# Tuning an antibody Fv against an L,D-transpeptidase

The target is an L,D-transpeptidase from Bacillota, or one domain of it: MGHISIDIPSRTLVFVYAGRTYGPYPVGLGKPSTPTPAGHWKVIEKDPNPWWEVLGSRWMGLDVPWGRYGIHGTNAPWSVGRYISNGCIRMYNHDVETIYPLVVLETPVDIVGSYPVSRYARIAR

The starting antibody Fv is: VH: EVQLLESGGGLVQPGGSLRLSCAASGFTLSSSGMSWVRQAPGKGLEWVSAIAGGGGTTYYADSVKGRFTISRDNSKNTLYLQMNSLRAEDTAVYYCAKFESNYMYWGQGTLVTVSS VL: DIQMTQSPSSLSASVGDRVTITCRASQSVGNSVNWYQQKPGKAPKLLIYAAKKLQSGVPSRFSGSGSGTDFTLTISSLQPEDFATYYCQQDFPGTPWTFGQGTKVEIK

Here is the predicted structure of the unmutated complex.
């Protein structure tokens, strides 16, 4: 069983499986107003042909217990590496296709770190 | 087999406090995201609070933020909801829930009544 | 957040009747709608997921249809054990779950 780590500040995903490191891959994450949920989660759902075109080529759902969040591909590759989603984790389709066959149900997913704080926002009254 | 058993509900006056418990069996509580969900009499379900696995990052609905605290005791495999400053609109059956694949496991619920 | 509106709020029916319950989402949710049955004193039970897929162990008289904003749960021939309250719920990706207010199915 592998382990997925997602770092919010750097917007990267690393998958470690059988002693090999996959990544770091760039990821799109939620906007600060709809943040990607930090915490220790796990994969509970896999779909190799997701129902919604925005999800791209693969879907891996997490056990976030208030909403449906997941790691998925994208039809909007320009959004990878940005804080732009409603909270899901977006990967380039090639990247998610690389790890998808190795990720199994119950694979741990750690989403760590905090959203960066704008210096301008801290100064504003 | 996954089983969830809520307890600790009862009648309480506005401004009062209660602690709900959810005894879990058939899985390790700390390995899963867990939620409290409530259902007011004759109404639909409303998510209340959640706790992540591992380090236990916590989340709250706006309606309860600052008044309710979710926690767990891993040695007892038990989830808790500490409810303070209770209001009449908090009256509901409270369920603990675990999300698994295409569905949730639910407890049987415990009734909290907030009334003068 | 996405609001789910059910109709009717309640209905009376006889054993053997065809029952139809509708649910409307405040924005498109694709096929990300689940249907639950809840009997008094019991937790909700999943019947239908992904708008129209039948959960394991659920009788084939239950079916779901719809996509986008309008969804329907149908019970083709109502049985005595089907008198309950039914809820729709959206689980559209990247959103908090929300539930409809419920539809109570009562004995006529």
């Amino acid at each position: 069983m592998g382990h997925i780590s997602i770092d919010i500040p750097s917007r990267t995903l690393v998958f470690v499986y059988a002693g090999r490191t996959y990544g770091p891959y760039p990821v799109g994450l939620g906007k600060p107003s709809t943040p990607t949920p930090a915490g220790h989660w796990k994969v509970i759902e896999k779909d190799p042909n997701p129902w919604w075109e925005v999800l791209g080529s693969r879907w891996m759902g997490l056990d976030v217990p208030w909403g449906r969040y997941g790691i998925h591909g994208t039809n909007a590759p320009w959004s990878v590496g940005r804080y732009i989603s409603n909270g899901c984790i977006r990967m380039y389709n090639h990247d998610v296709e690389t790890i998808y066959p190795l990720v199994v149900l119950e694979t741990p997913v750690d989403i760590v770190g905090s959203y960066p704080v704008s210096r301008y926002a801290r100064i504003a009254r | 087999e996954v089983q969830l058993l809520e307890s600790g509900g009862g009648l309480v006056q506005p401004g009062g406090s209660l602690r709900l418990s959810c005894a879990a069996s058939g899985f390790t509580l700390s390995s899963s995201g867990m939620s409290w969900v409530r259902q007011a009499p004759g109404k639909g379900l409303e998510w209340v609070s959640a706790i992540a696995g591992g380090g236990g990052t916590t989340y709250y609905a706006d309606s309860v933020k600052g008044r309710f605290t979710i926690s767990r005791d891993n040695s007892k495999n038990t989830l808790y909801l500490q409810m303070n400053s209770l209001r009449a609109e908090d009256t509901a059956v409270y369920y603990c829930a675990k999300f698994e694949s295409n569905y949730m496991y639910w407890g049987q619920g415990t009734l909290v009544t907030v009334s003068s | 957040d996405i609001q789910m509106t059910q109709s009717p709020s309640s209905l009376s029916a006889s054993v053997g009747d065809r029952v139809t319950i509708t649910c409307r989402a405040s924005q498109s949710v694709g096929n990300s709608v689940n249907w639950y049955q809840q009997k008094p004193g019991k937790a909700p039970k999943l019947l239908i997921y992904a708008a129209k897929k039948l959960q394991s162990g659920v009788p084939s008289r239950f079916s779901g249809s719809g996509s986008g904003t309008d969804f329907t749960l149908t019970i083709s021939s109502l049985q005595p054990e089907d008198f309950a309250t039914y809820y729709c719920q959206q689980d559209f990706p990247g959103t908090p779950w929300t539930f409809g207010q419920g539809t109570k199915v009562e004995i006529k």

The site spans the target's Pro37–Ile44 stretch, Trp51 and Trp52, a loop from Asp63 to Tyr69, and neighbors including Asn86 and Val112. Antibody residues carry H: (heavy chain) or L: (light chain), and unprefixed residues are the target's. Numbering is sequential along each chain. All structures and outcomes here are computed predictions about the interface, not measurements.

## 1. H:Ala52 to Ser, L:Asp91 to Tyr

H:Ala52 rests on Trp41, while L:Asp91 lies against Arg68 and forms a salt bridge with it. The design ranks worse than the start. Serine still meets Trp41 and tyrosine still meets Arg68, but the salt bridge is gone, which is the likelier cost.

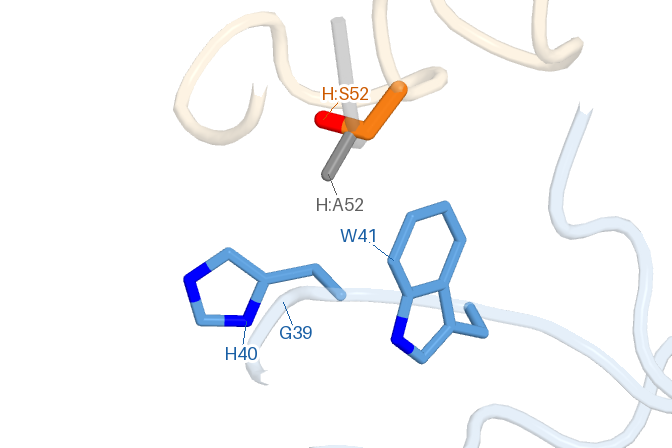
H:Ala52 to Ser near Gly39, His40 and Trp41, with the old side chain gray, the new one orange and target residues blue. Here and below, any dashes link polar atoms that lie close in one sampled model; the text counts only contacts that most of the models share.

## 2. H:Ala50 to Val, L:Asp91 to Trp

H:Ala50 sits against Pro65 and Trp66, and L:Asp91 pairs with Arg68. Together these swaps are predicted to destabilize the complex. No reliable pose emerges, so crowding and lost charge pairing are only possible explanations.

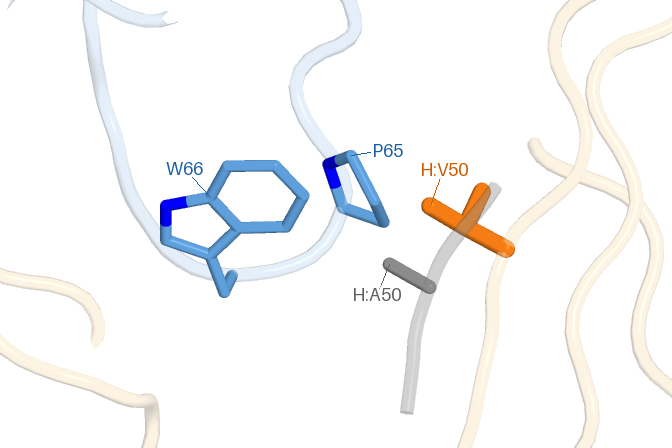
H:Ala50 to Val beside Pro65 and Trp66.

## 3. L:Trp97 to Ile

L:Trp97 covers Pro65, Trp66 and Gly67, and its backbone hydrogen-bonds to that of Trp66. Predicted affinity decreases. The binding geometry is uncertain, but isoleucine probably cannot replace the broad indole surface.

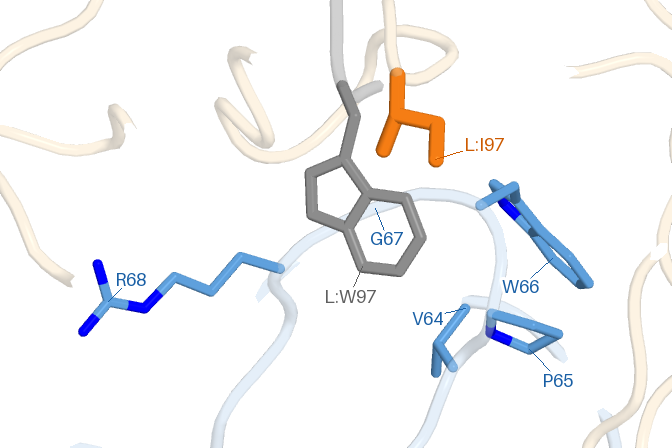
L:Trp97 to Ile beside the Val64–Arg68 loop.

## 4. L:Trp97 to Asp

The same tryptophan, spread over Pro65 to Gly67, now gives way to a small acid. This design also scores below the start. Aspartate keeps the backbone bond and packs against Trp66 alone, while H:Ser35 loses its hydrogen bond to the Pro65 backbone. New contacts from H:Phe99, L:Thr95 and L:Pro96 apparently cannot make up for the ring.

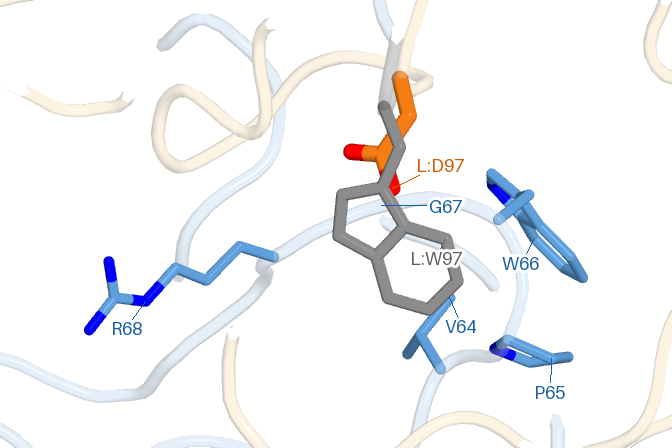
L:Trp97 to Asp beside the Val64–Arg68 loop.

## 5. H:Thr57 to Trp, L:Thr95 to Asp

H:Thr57 only grazes Ala38 and Gly39, and L:Thr95 brushes Trp66 through Tyr69. The result is a predicted gain, and this becomes the best design so far. Tryptophan lies on Ala38 and Gly39, whose small size may leave room for a flat ring. Aspartate hydrogen-bonds to Asn86, and neighboring L:Pro96 settles against Trp66. Either swap, or both, could be responsible.

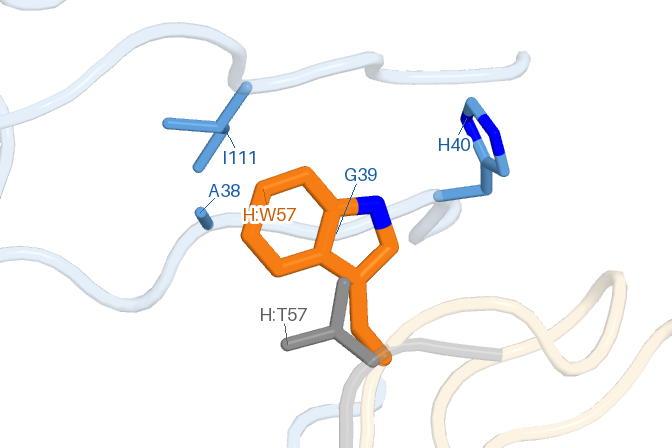
H:Thr57 to Trp near Ala38, Gly39, His40 and Ile111.

## 6. L:Ser32 to Asp

L:Ser32, in CDR-L1, makes only glancing contact with Trp51 and Arg68. The swap is predicted to stabilize the complex and is carried forward. Aspartate packs against Trp51, hydrogen-bonds to it and forms a salt bridge with Arg68. A carboxylate probably suits this spot because an indole NH and a positive charge are both within reach.

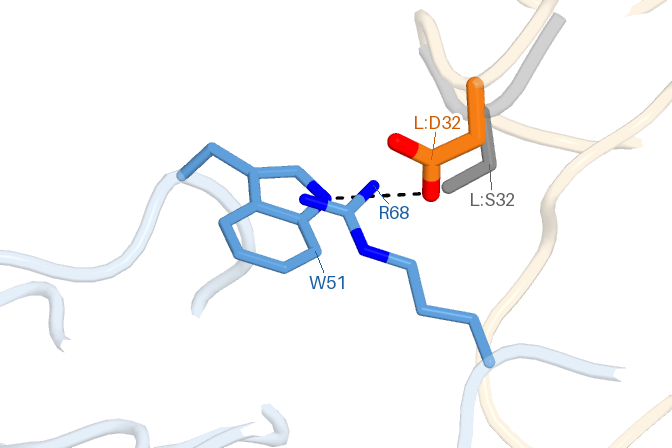
L:Ser32 to Asp with Trp51 and Arg68.

## 7. H:Phe99 to Tyr, L:Asp91 to Tyr

H:Phe99 now only skims Ile44 and the loop around Pro65, while L:Asp91 holds Arg68. The design ranks far worse than the best design so far. H:Tyr99 packs against Ile44 and Asp63, but position L:91 loses its salt bridge, L:Asp32 its hydrogen bond to Trp51, and L:Pro96 its contact with Trp66. The damage appears to center on the light chain.

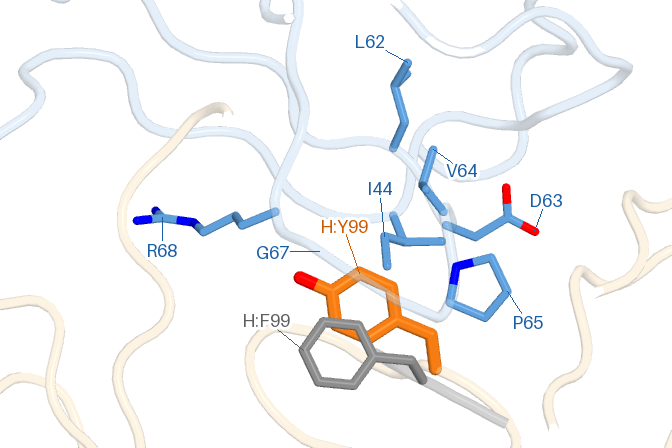
H:Phe99 to Tyr near Ile44 and the Leu62–Arg68 stretch.

## 8. H:Ala52 to Ser, H:Phe99 to Tyr

H:Ala52 touches Gly39 and Trp41, and H:Phe99 sits loosely by Ile44. Predicted affinity increases, and both swaps are kept. Serine adds contact with His40, tyrosine packs against Ile44, and H:Trp57 reaches Val112. The slightly larger side chains may fit more snugly, though their contributions cannot be separated. Each previously lost alongside L:Asp91 to Tyr, which points to that swap as the liability.

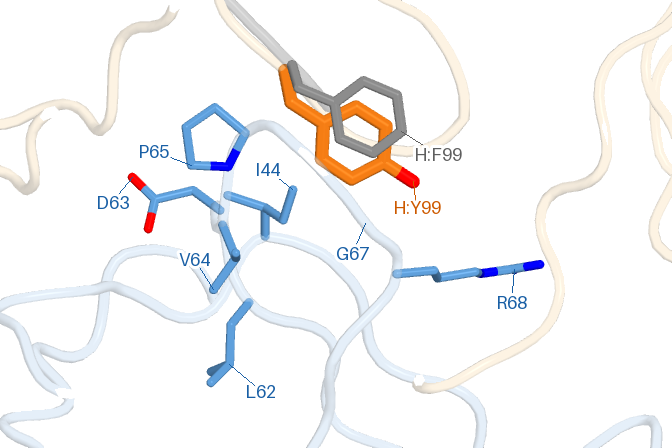
H:Phe99 to Tyr with Ile44, Asp63, Pro65 and nearby target residues.

## 9. L:Gly30 to Ser, L:Asp91 to Tyr

L:Gly30 has no lasting target contact, whereas L:Asp91 is bridged to Arg68. A large predicted loss follows. The complex has no dependable pose to inspect, but removing the acid is again the main suspect.

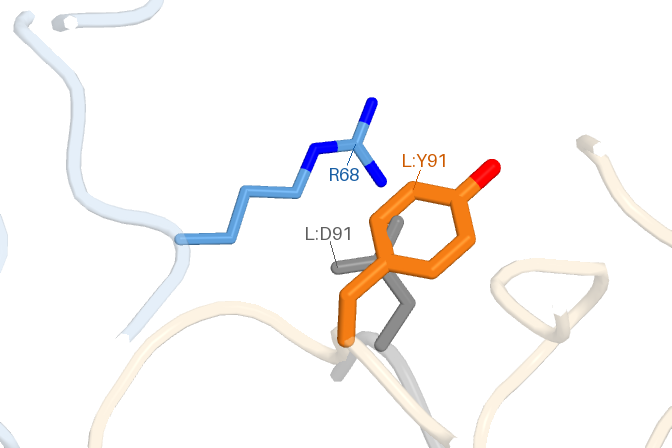
L:Asp91 to Tyr beside Arg68.

## 10. L:Asp91 to Ser, L:Pro93 to Asp

L:Asp91 pairs with Arg68, and L:Pro93 nestles against Trp51 and Trp59. The design scores far below the best design so far, and its placement is uncertain. Serine is small but uncharged, so it cannot keep the salt bridge. Aspartate may also be a poor substitute for a rigid, nonpolar ring among tryptophans.

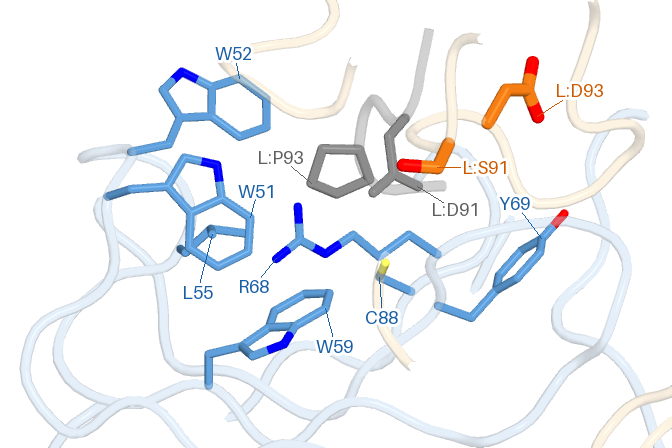
L:Pro93 to Asp and L:Asp91 to Ser, overlaid on the earlier design's pose near Trp51, Trp59 and Arg68.

## 11. H:Ser52 to Arg, L:Gly94 to Tyr

H:Ser52 fits against Gly39, His40 and Trp41, and L:Gly94 makes a backbone hydrogen bond with Arg68. These swaps are predicted to destabilize the complex strongly. No trustworthy pose results. Both put bulk where a small residue approaches the target closely, so either could clash.

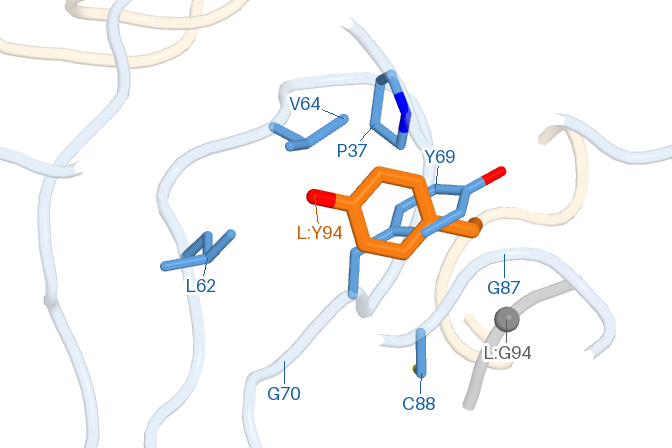
L:Gly94 to Tyr, overlaid on the earlier design's pose near Val64, Tyr69, Gly87 and Cys88.

## 12. H:Trp57 to Thr, L:Asp91 to Tyr

H:Trp57 spans Ala38, Gly39, His40 and Val112, while L:Asp91 engages Arg68. Predicted affinity decreases sharply. The restored threonine packs only against Ala38, the salt bridge disappears, and L:Pro96 leaves Trp66. Both swaps remove interactions, so the value of the tryptophan alone stays unresolved.

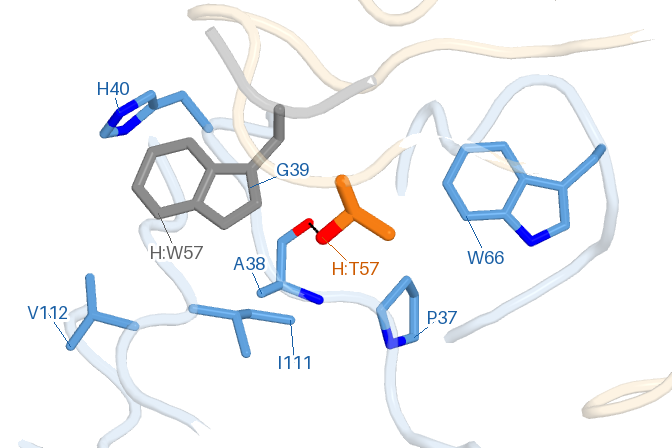
H:Trp57 to Thr near Ala38, Gly39, His40 and Val112.

## 13. L:Gly30 to Ser, L:Trp97 to Ile

L:Gly30 makes no steady contact, and L:Trp97 covers Pro65 to Gly67. The design ranks far worse. Serine just grazes Trp51. Isoleucine keeps the backbone bond and meets Trp66 and Gly67, but not Pro65. H:Tyr99 gains contact with Pro65 and Arg68, yet H:Ser35 loses its bond to Pro65 and H:Trp57 leaves Val112. Given designs 3 and 4, the missing indole is the likely cause.

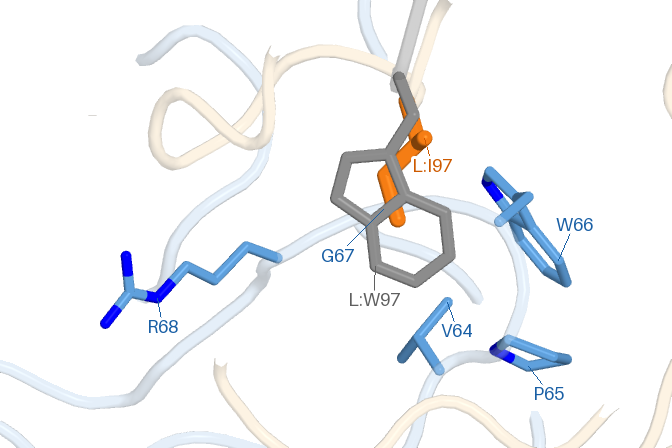
L:Trp97 to Ile with Pro65, Trp66, Gly67 and their neighbors.

## 14. L:Ala50 to Asp, L:Asp91 to Tyr

L:Ala50, in CDR-L2, has no regular contact with the target, and L:Asp91 is paired with Arg68. The outcome is a large predicted loss. The new aspartate finds no steady partner, while tyrosine touches Arg68 without a salt bridge. L:Pro93 gains Leu55 and H:Lys98 moves away from the like charge of Lys42, but H:Trp57 loses Val112. An acid at L:50 apparently cannot stand in for one at L:91.

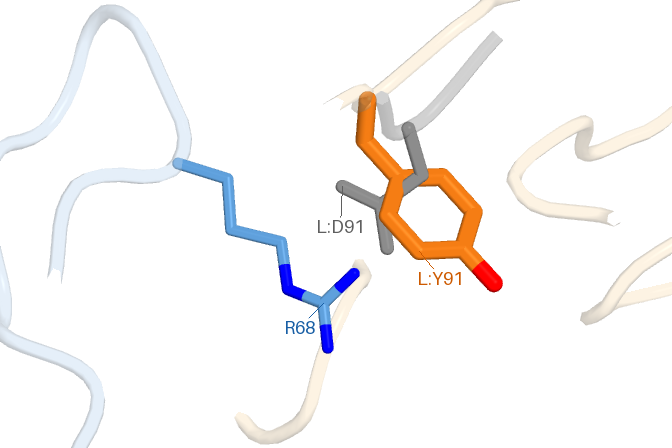
L:Asp91 to Tyr next to Arg68.

## 15. H:Gly55 to Ser, L:Ala50 to Asp

H:Gly55 lightly brushes His40, and L:Ala50 stays clear of the target. Predicted affinity is essentially unchanged, and neither swap is kept. Serine only grazes His40 and aspartate only grazes Arg68, while H:Trp57 slips off His40 and Val112. Both positions seem peripheral, which further implicates L:Asp91 to Tyr in design 14.

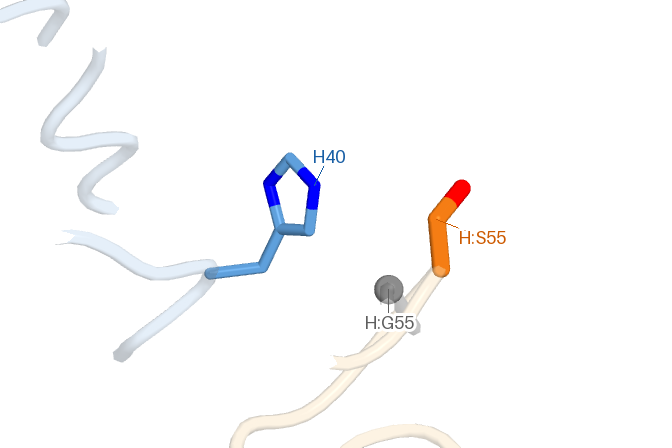
H:Gly55 to Ser beside His40.

## The resulting antibody

Design 8 is the best overall, with a confidently predicted interface, and it ranks far better than the start. It carries H:Ala52 to Ser, H:Thr57 to Trp, H:Phe99 to Tyr, L:Ser32 to Asp and L:Thr95 to Asp.

Its sequence is: VH: EVQLLESGGGLVQPGGSLRLSCAASGFTLSSSGMSWVRQAPGKGLEWVSAISGGGGWTYYADSVKGRFTISRDNSKNTLYLQMNSLRAEDTAVYYCAKYESNYMYWGQGTLVTVSS VL: DIQMTQSPSSLSASVGDRVTITCRASQSVGNDVNWYQQKPGKAPKLLIYAAKKLQSGVPSRFSGSGSGTDFTLTISSLQPEDFATYYCQQDFPGDPWTFGQGTKVEIK

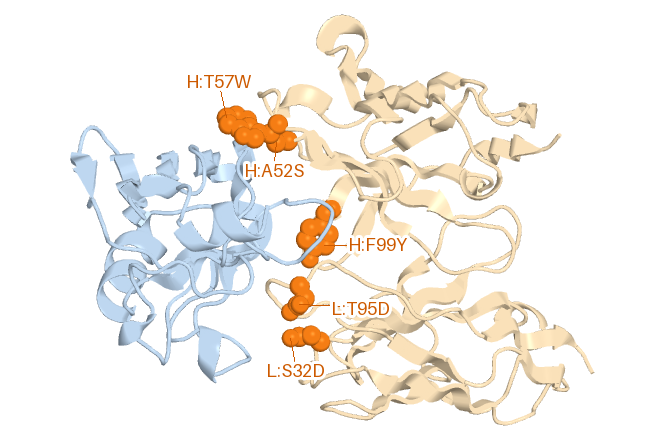
The final complex, with the target pale blue, the binder pale orange and side chains that differ from the start as orange spheres.

## What this target wants from a binder

The predictions favor acids at L:32 and L:91, where both pair with Arg68 and the first also hydrogen-bonds to Trp51. They favor tryptophan at L:97 over Pro65 to Gly67, supported by H:Ser35's bond to the Pro65 backbone.

Support from paired swaps is less direct. It favors a broad ring at H:57 over Ala38 and Gly39, serine at H:52 beside Trp41, tyrosine at H:99 against Ile44, and aspartate at L:95 facing Asn86.

The clearest things to avoid are a smaller residue at L:97 and a neutral one at L:91. Every design lacking L:Asp91 ranks worse, although each carries another swap too. More tentatively, the predictions favor keeping H:50, H:52 and L:94 small and leaving L:Pro93 among the target's tryptophans.